Mutating a minibinder against a bacterial DNA alkylation repair protein

The target is a bacterial DNA alkylation repair protein, or possibly one domain of it.

Target sequence: MSEEQKKALFDLYFSRHDRLNNWDFVDKAARSIIGEYLMDKPRDILYQLAYSDSPWERRTAIVSTHAFIRKNDVEDTFAIAEILVYDPNELVNKAVGSWIREAGKKDKKKLNDFLSAHVKTMPAVTFSYATEKLDPELKLHYKALRKTK

Starting binder sequence: SNKEVDLIILFFREMIEDGFPPEVRDEMNRAFDEEEALMRAAAASGSKSMDEIFDMGLEFYFGRAEEVKRRQ

The predicted pose of the binder on its target:
Amino acid sequence: MSEEQKKALFDLYFSRHDRLNNWDFVDKAARSIIGEYLMDKPRDILYQLAYSDSPWERRTAIVSTHAFIRKNDVEDTFAIAEILVYDPNELVNKAVGSWIREAGKKDKKKLNDFLSAHVKTMPAVTFSYATEKLDPELKLHYKALRKTK
Amino acid sequence: SNKEVDLIILFFREMIEDGFPPEVRDEMNRAFDEEEALMRAAAASGSKSMDEIFDMGLEFYFGRAEEVKRRQ
Repeated sequence: MSEEQKKALFDLYFSRHDRLNNWDFVDKAARSIIGEYLMDKPRDILYQLAYSDSPWERRTAIVSTHAFIRKNDVEDTFAIAEILVYDPNELVNKAVGSWIREAGKKDKKKLNDFLSAHVKTMPAVTFSYATEKLDPELKLHYKALRKTK
Repeated sequence: SNKEVDLIILFFREMIEDGFPPEVRDEMNRAFDEEEALMRAAAASGSKSMDEIFDMGLEFYFGRAEEVKRRQ
């Protein structure tokens, strides 16, 4: 697929994003159309999406970073997670938890730094998803920290 | 326009390529050949808008995805 075709698909995705009423399809398209296109390009658009009024666009921002995680590049995942960690939308909260969990498989230190900073205040579903694969002792440590006031 | 229909078709071909294992992917691509013909005919006749043609692709994709899941 040519660069012209990749850009055209990138633009098509955004022109009809609101018609994509299936989160699984949105997630797959975010990785394959958005993330793959931005692999070797400036990624400023993802940060614009993270501040969008549309929860679909905010979720697209972090889900698109899946393509980068597959290449061991987790920096944008955690940076976008910092923007979205207190998002009011539950589907965005789930996406943040899922993708910092996956990024944490590539960089455990970055996941632990993120959890330490947000453990008391992050949404419950984000905490649950993010800690799902942690060693039991570490998971209990973070659970105990959430209970302190 | 012909360019818009071409892009919509390419979009769904990419989603099929990325979304399924090889043997399912081949089956879906063969089935999509028929849907592509309907989409192009609708565009050429003007009977459907580009948004409606995009919706045809979504309905095809989700219909086939559900069939694949039921067979597993």

All structures and mutation effects here are inferred from computer predictions, and none is measured.

Q: The first round tests the starting binder, our incumbent. Glu14Asp would impair recognition of the target. True?

A: Not true; predicted recognition stays about steady. In the binder's first helix, Glu14 rests against the target's Met1, and the shorter Asp keeps both that contact and the negative charge. Binder Leu10 loses touch with Met1, at no evident cost. The incumbent stays.

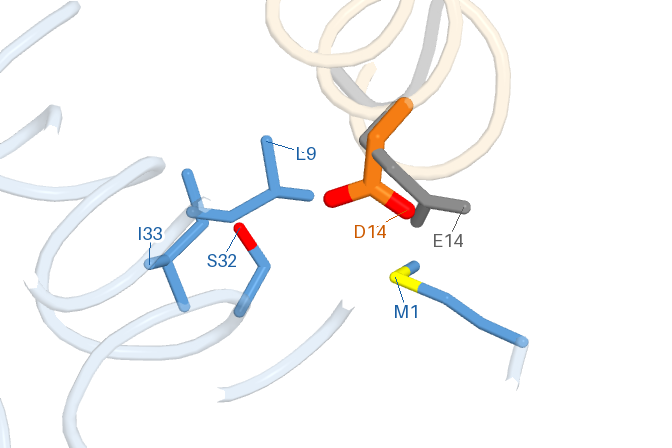
Glu14Asp near target Met1, Leu9, Ser32 and Ile33, with the old side chain gray, the new one orange and target residues blue. Here and below, any dashes link polar atoms that lie close in one sampled model; the description keeps to bonds found in a majority of the models.

Q: Does the Phe11Asp variant bind the target more tightly than the incumbent does?

A: No, far less tightly, the model predicts. Phe11, in the first helix, lies against the target's Leu9, Leu12 and Phe25. With Asp there, the binder cannot be placed reliably. A small, charged group probably fails to cover this greasy patch and is costly to pull out of water. Phe11 remains.

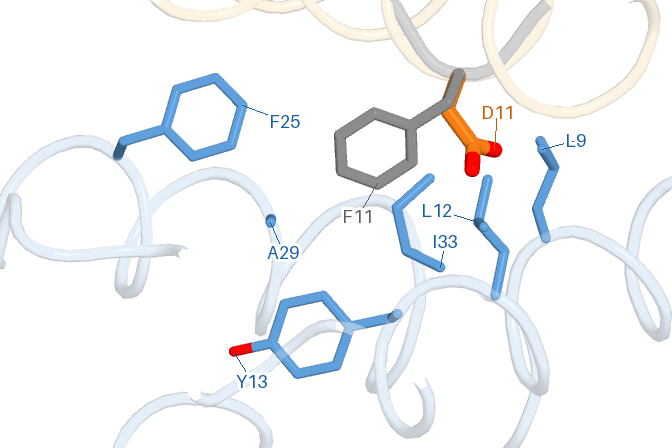
Phe11Asp laid onto the earlier design's pose, with target Leu9, Leu12, Tyr13, Phe25, Ala29 and Ile33.

Q: Is binding better after Met15Gly, or not?

A: Not. It is predicted to be worse. Met15 reaches from the first helix to the target's Phe25, Lys28 and Ala29, whereas Gly makes no lasting contact. Binder Leu10 also loses target Met1, and binder Leu58 loses target Phe25. A new salt bridge from binder Lys69 to target Asp24 does not compensate. Gly probably leaves a gap and may loosen the helix, so Met15 is kept.

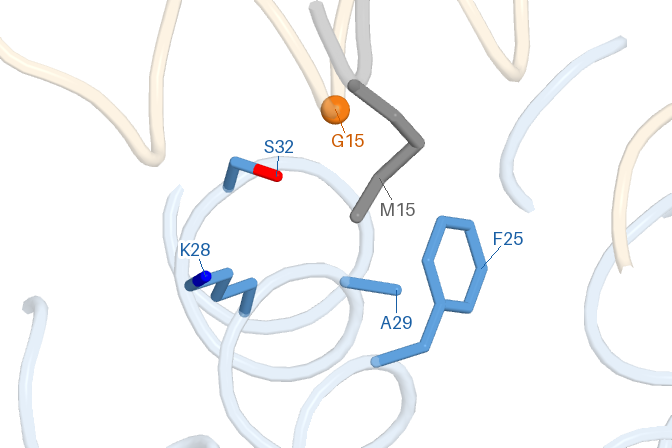
Met15Gly beside target Phe25, Lys28, Ala29 and Ser32.

Q: Would Asp55Tyr be a step backward for this binder?

A: Yes, predicted binding worsens. Asp55, in the third helix, forms a salt bridge with the target's Arg19. Tyr is bulky and neutral, so it cannot supply that charge pairing, which may explain the loss. The variant's position on the target is uncertain, and the mutation is dropped.

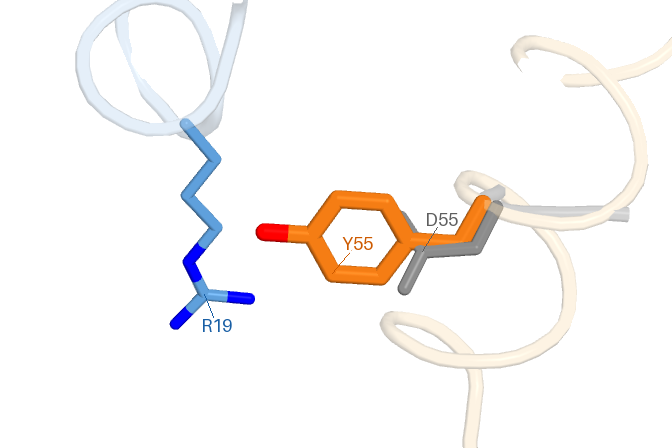
Asp55Tyr next to target Arg19.

Q: Rate Leu10Pro: helps, hurts, or neutral?

A: It hurts predicted binding badly. Leu10 touches the target's Met1, Gln5 and Leu9, while the Pro variant yields no trustworthy arrangement. Pro lacks the backbone hydrogen that a helix needs for its hydrogen bonds, so it may distort the first helix as well as remove Leu's nonpolar surface. This round cannot separate the two effects. Leu10 stays.

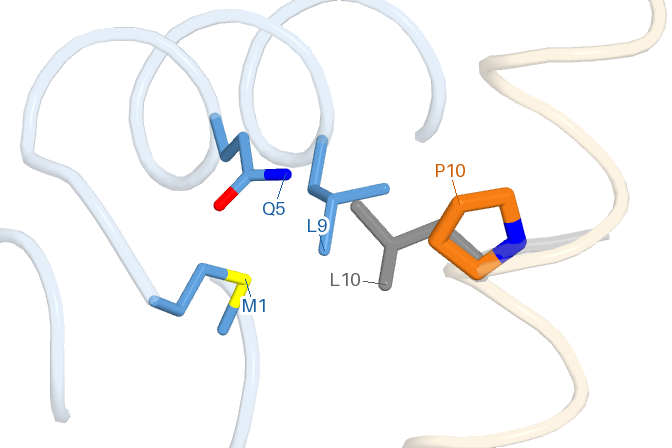
Leu10Pro laid onto the earlier design's pose, with target Met1, Gln5 and Leu9.

Q: Asp51Gln would impair recognition of the target. True?

A: True, recognition is predicted to suffer. From the third helix, Asp51 makes salt bridges to the target's Arg16 and Arg19 and also presses against Arg19. With Gln, the model is unsure where the binder sits. Gln can form hydrogen bonds but has no charge, which suggests that polarity alone is too little for these arginines. The incumbent holds.

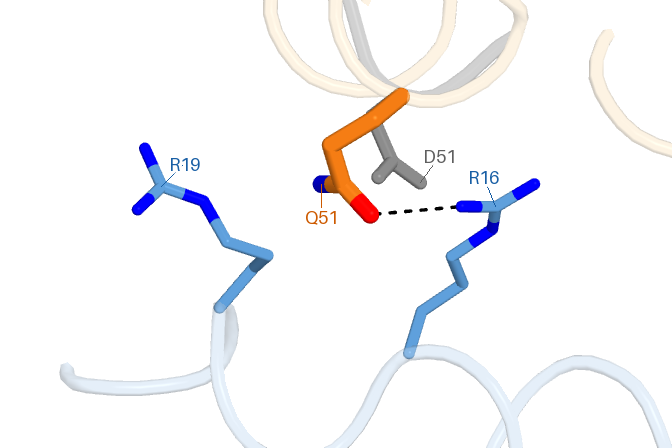
Asp51Gln with target Arg16 and Arg19.

Q: Does the Leu7Arg variant bind more tightly than the incumbent?

A: No, it is expected to bind less tightly. Leu7, early in the first helix, nestles against the target's Ala8 and Leu12. No dependable binding geometry emerges for Arg. Its long, positively charged side chain is probably a poor partner for those two nonpolar residues, and Leu7 is retained.

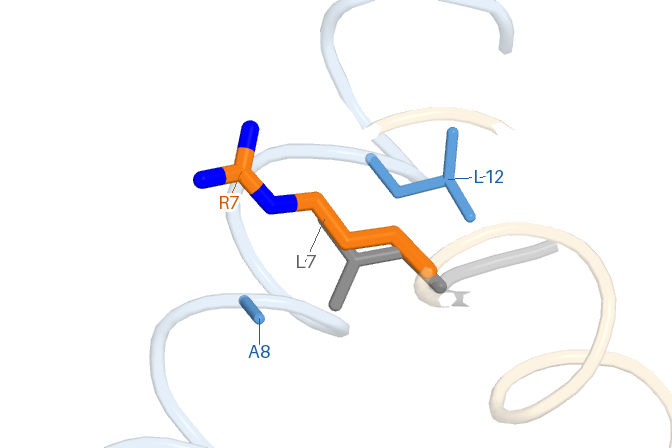
Leu7Arg facing target Ala8 and Leu12.

Q: Is binding better after Phe54Leu, or not?

A: Not; the prediction is worse. Phe54, in the third helix, lies against the target's Arg16, Arg19 and Leu20. Leu keeps the arginines but no longer reaches Leu20. Elsewhere, binder Glu14 gains target Leu9 and binder Lys69 pairs with target Asp24, while binder Leu10 loses target Met1. The ring's reach, and perhaps its flat face against the arginines, seems to matter. Phe54 stays.

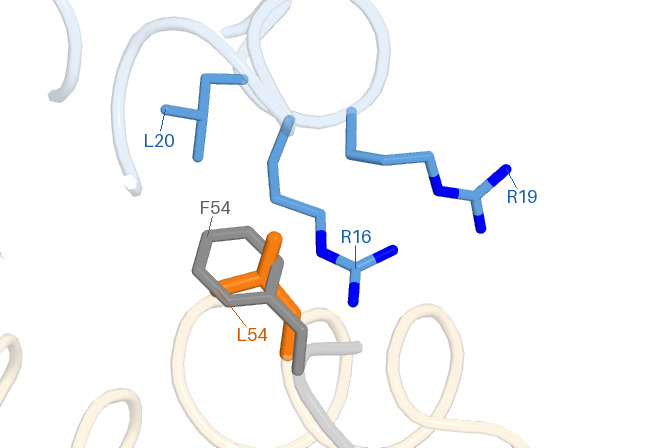
Phe54Leu among target Arg16, Arg19 and Leu20.

Q: Would Met50Glu be a step backward?

A: No, a step forward in predicted binding. Position 50, in the third helix, only grazes the target's Arg16, whether it holds Met or Glu, so the contacts do not explain the gain. Extra negative charge near the target's arginines may attract them over a distance. The Met50Glu variant becomes the incumbent.

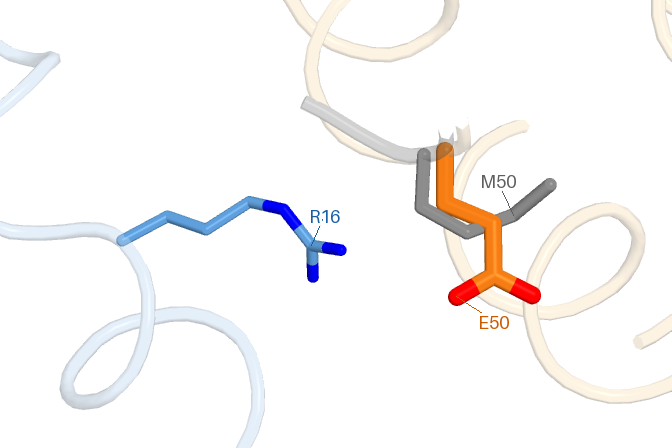
Met50Glu near target Arg16.

Q: Rate Glu4Asn: helps, hurts, or neutral?

A: Hurts, by a wide predicted margin. In the incumbent, Glu4 of the first helix forms a salt bridge with the target's Arg16. The shorter, neutral Asn has no consistent partner on the target. Binder Glu50 now pairs with Arg16 and binder Leu7 gains target Leu9, yet neither rescues the variant. The lost charge pair may help anchor this end of the helix. Glu4 is kept.

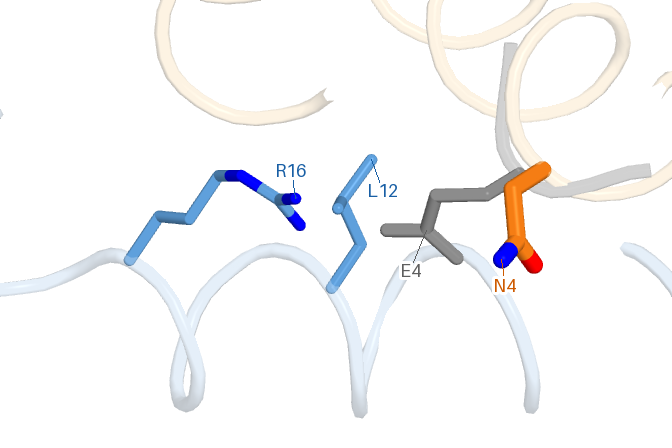
Glu4Asn with target Leu12 and Arg16.

Q: Glu14Val would impair recognition of the target. True?

A: Not true; predicted recognition improves. Where Glu14 leans on the target's Met1, Val meets the target's Ile33. Binder Leu7 also gains contact with target Leu9 and Leu12, and binder Asp18 forms a hydrogen bond to target Ser32. Since Asp at position 14 changes little, the benefit probably comes from replacing an acid with a nonpolar group at the edge of the hydrophobic patch. Val14 joins Glu50 in the new incumbent.

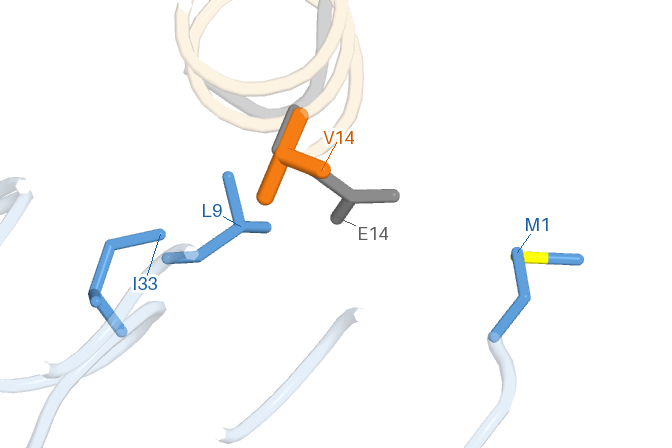
Glu14Val beside target Met1, Leu9 and Ile33.

Q: Does the Tyr61Trp variant bind more tightly than the incumbent?

A: No, about as tightly, according to the prediction. Tyr61, in the third helix, sits against the target's Phe25. The larger Trp keeps that contact and also reaches the target's Lys28. Either aromatic side chain appears adequate here, and the added contact brings no clear gain. Tyr61 remains.

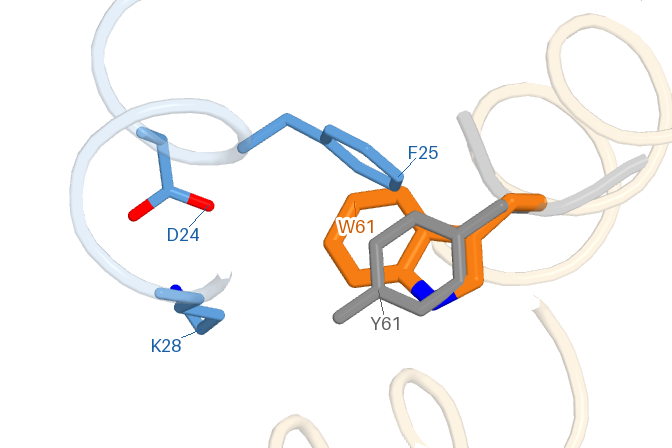
Tyr61Trp with target Asp24, Phe25 and Lys28.

Q: Is binding better after Glu4Tyr, or not?

A: Not. Modelled binding is worse. Glu4's salt bridge with the target's Arg16 gives way to a glancing touch from Tyr. Both a small neutral residue and a large one have now lost ground at this position, which points to the negative charge as the useful feature. The incumbent is unchanged.

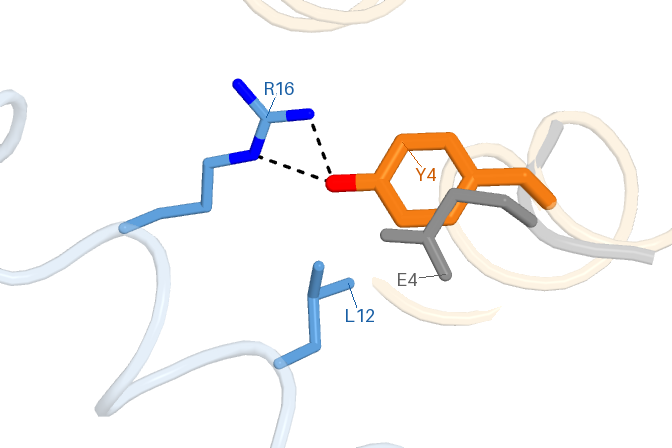
Glu4Tyr near target Leu12 and Arg16.

Q: Would Met15Leu be a step backward?

A: No, more like standing still in predicted binding. Leu keeps Met15's contacts with the target's Phe25 and Ala29 but misses Lys28, and binder Leu58 loses target Leu20. Set beside the Gly result, this suggests that position 15 needs nonpolar bulk, though not Met in particular. With no gain, Met15 stays.

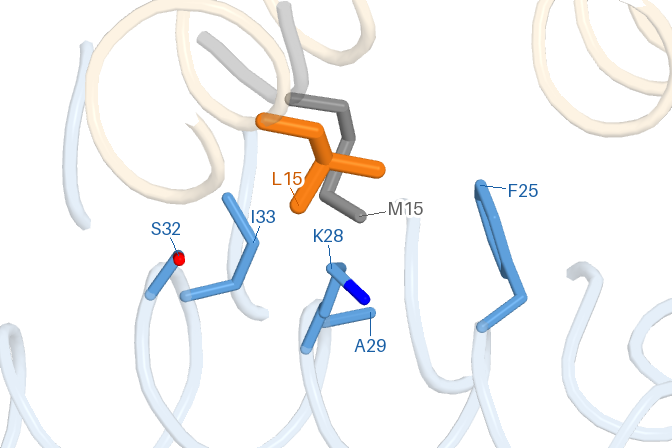
Met15Leu among target Phe25, Lys28, Ala29, Ser32 and Ile33.

Q: Rate Phe62Gln: helps, hurts, or neutral?

A: It helps predicted binding. Phe62, in the third helix, touches the target's Asn22 and Phe25. Gln gives up Phe25, keeps Asn22 and adds a hydrogen bond to the target's Asn21. Both asparagines lie in a loop, and an amide probably suits that polar spot better than a ring does, especially as other binder residues still cover Phe25. Gln62 enters the incumbent alongside Val14 and Glu50.

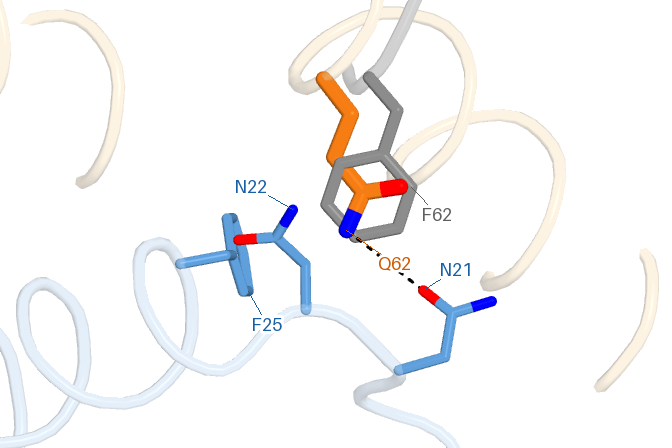
Phe62Gln with target Asn21, Asn22 and Phe25.

Q: Leu38Lys would impair recognition of the target. True?

A: Not true; predicted recognition stays much the same. Position 38 lies in the second helix, where neither Leu nor Lys keeps any contact with the target. That probably explains why even a switch from nonpolar to charged matters so little. The mutation is not carried forward.

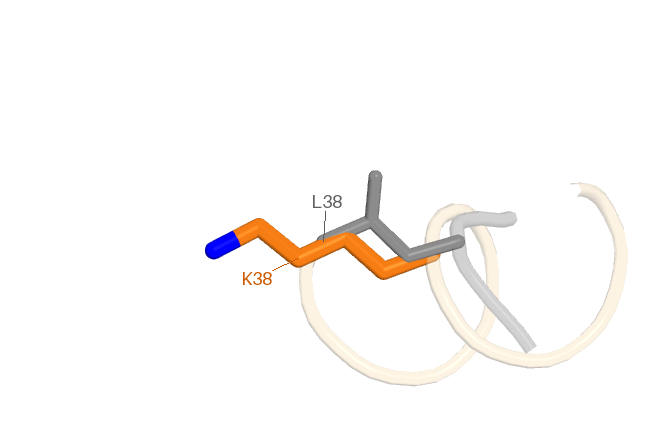
Leu38Lys, with no target residue close enough to be drawn.

The best design overall carries Glu14Val, Met50Glu and Phe62Gln. It is predicted to bind far better than the starting binder, and its interface is modelled with confidence.

Final binder sequence: SNKEVDLIILFFRVMIEDGFPPEVRDEMNRAFDEEEALMRAAAASGSKSEDEIFDMGLEFYQGRAEEVKRRQ

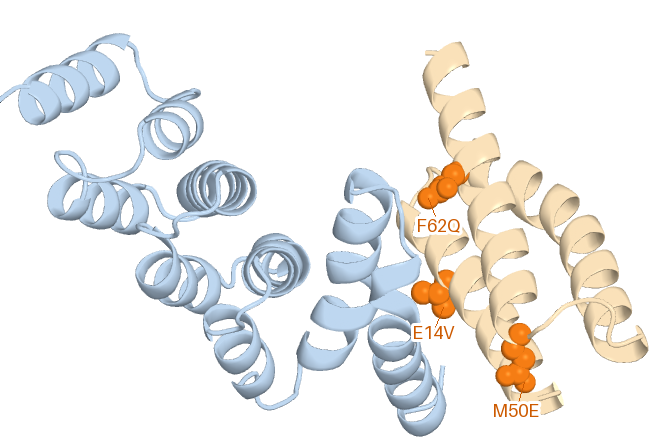
The whole final complex, with the target pale blue, the binder pale orange and the side chains that differ from the start as orange spheres.

What the predictions favor against this target is a nonpolar core with acidic and polar edges, carried by the binder's first and third helices. Binder Leu7, Leu10, Phe11, Val14 and Met15 cover the target surface that includes Leu9, Leu12, Phe25, Ala29 and Ile33. These positions suit hydrophobic side chains, with Val preferred to an acid at 14 and Leu acceptable at 15. Binder Phe12, Leu58 and Tyr61 also meet target Phe25, and Trp serves equally at 61. At binder position 54, Phe is favored over Leu and reaches target Leu20.

Around that core, the predictions favor acids at binder positions 4, 51 and 55 to pair with target Arg16 and Arg19, with another nearby at 50. Binder Asp18 pairs with target Arg31 and Arg70 in the final model, though its importance is untested. At binder position 62, an amide that can hydrogen bond to target Asn21 is preferred to Phe.

The changes to avoid, on these predictions, are putting charge at binder positions 7 or 11, neutralizing the acids at 4, 51 or 55, stripping side-chain bulk from 15 or 54, and placing Pro at 10, within the first helix.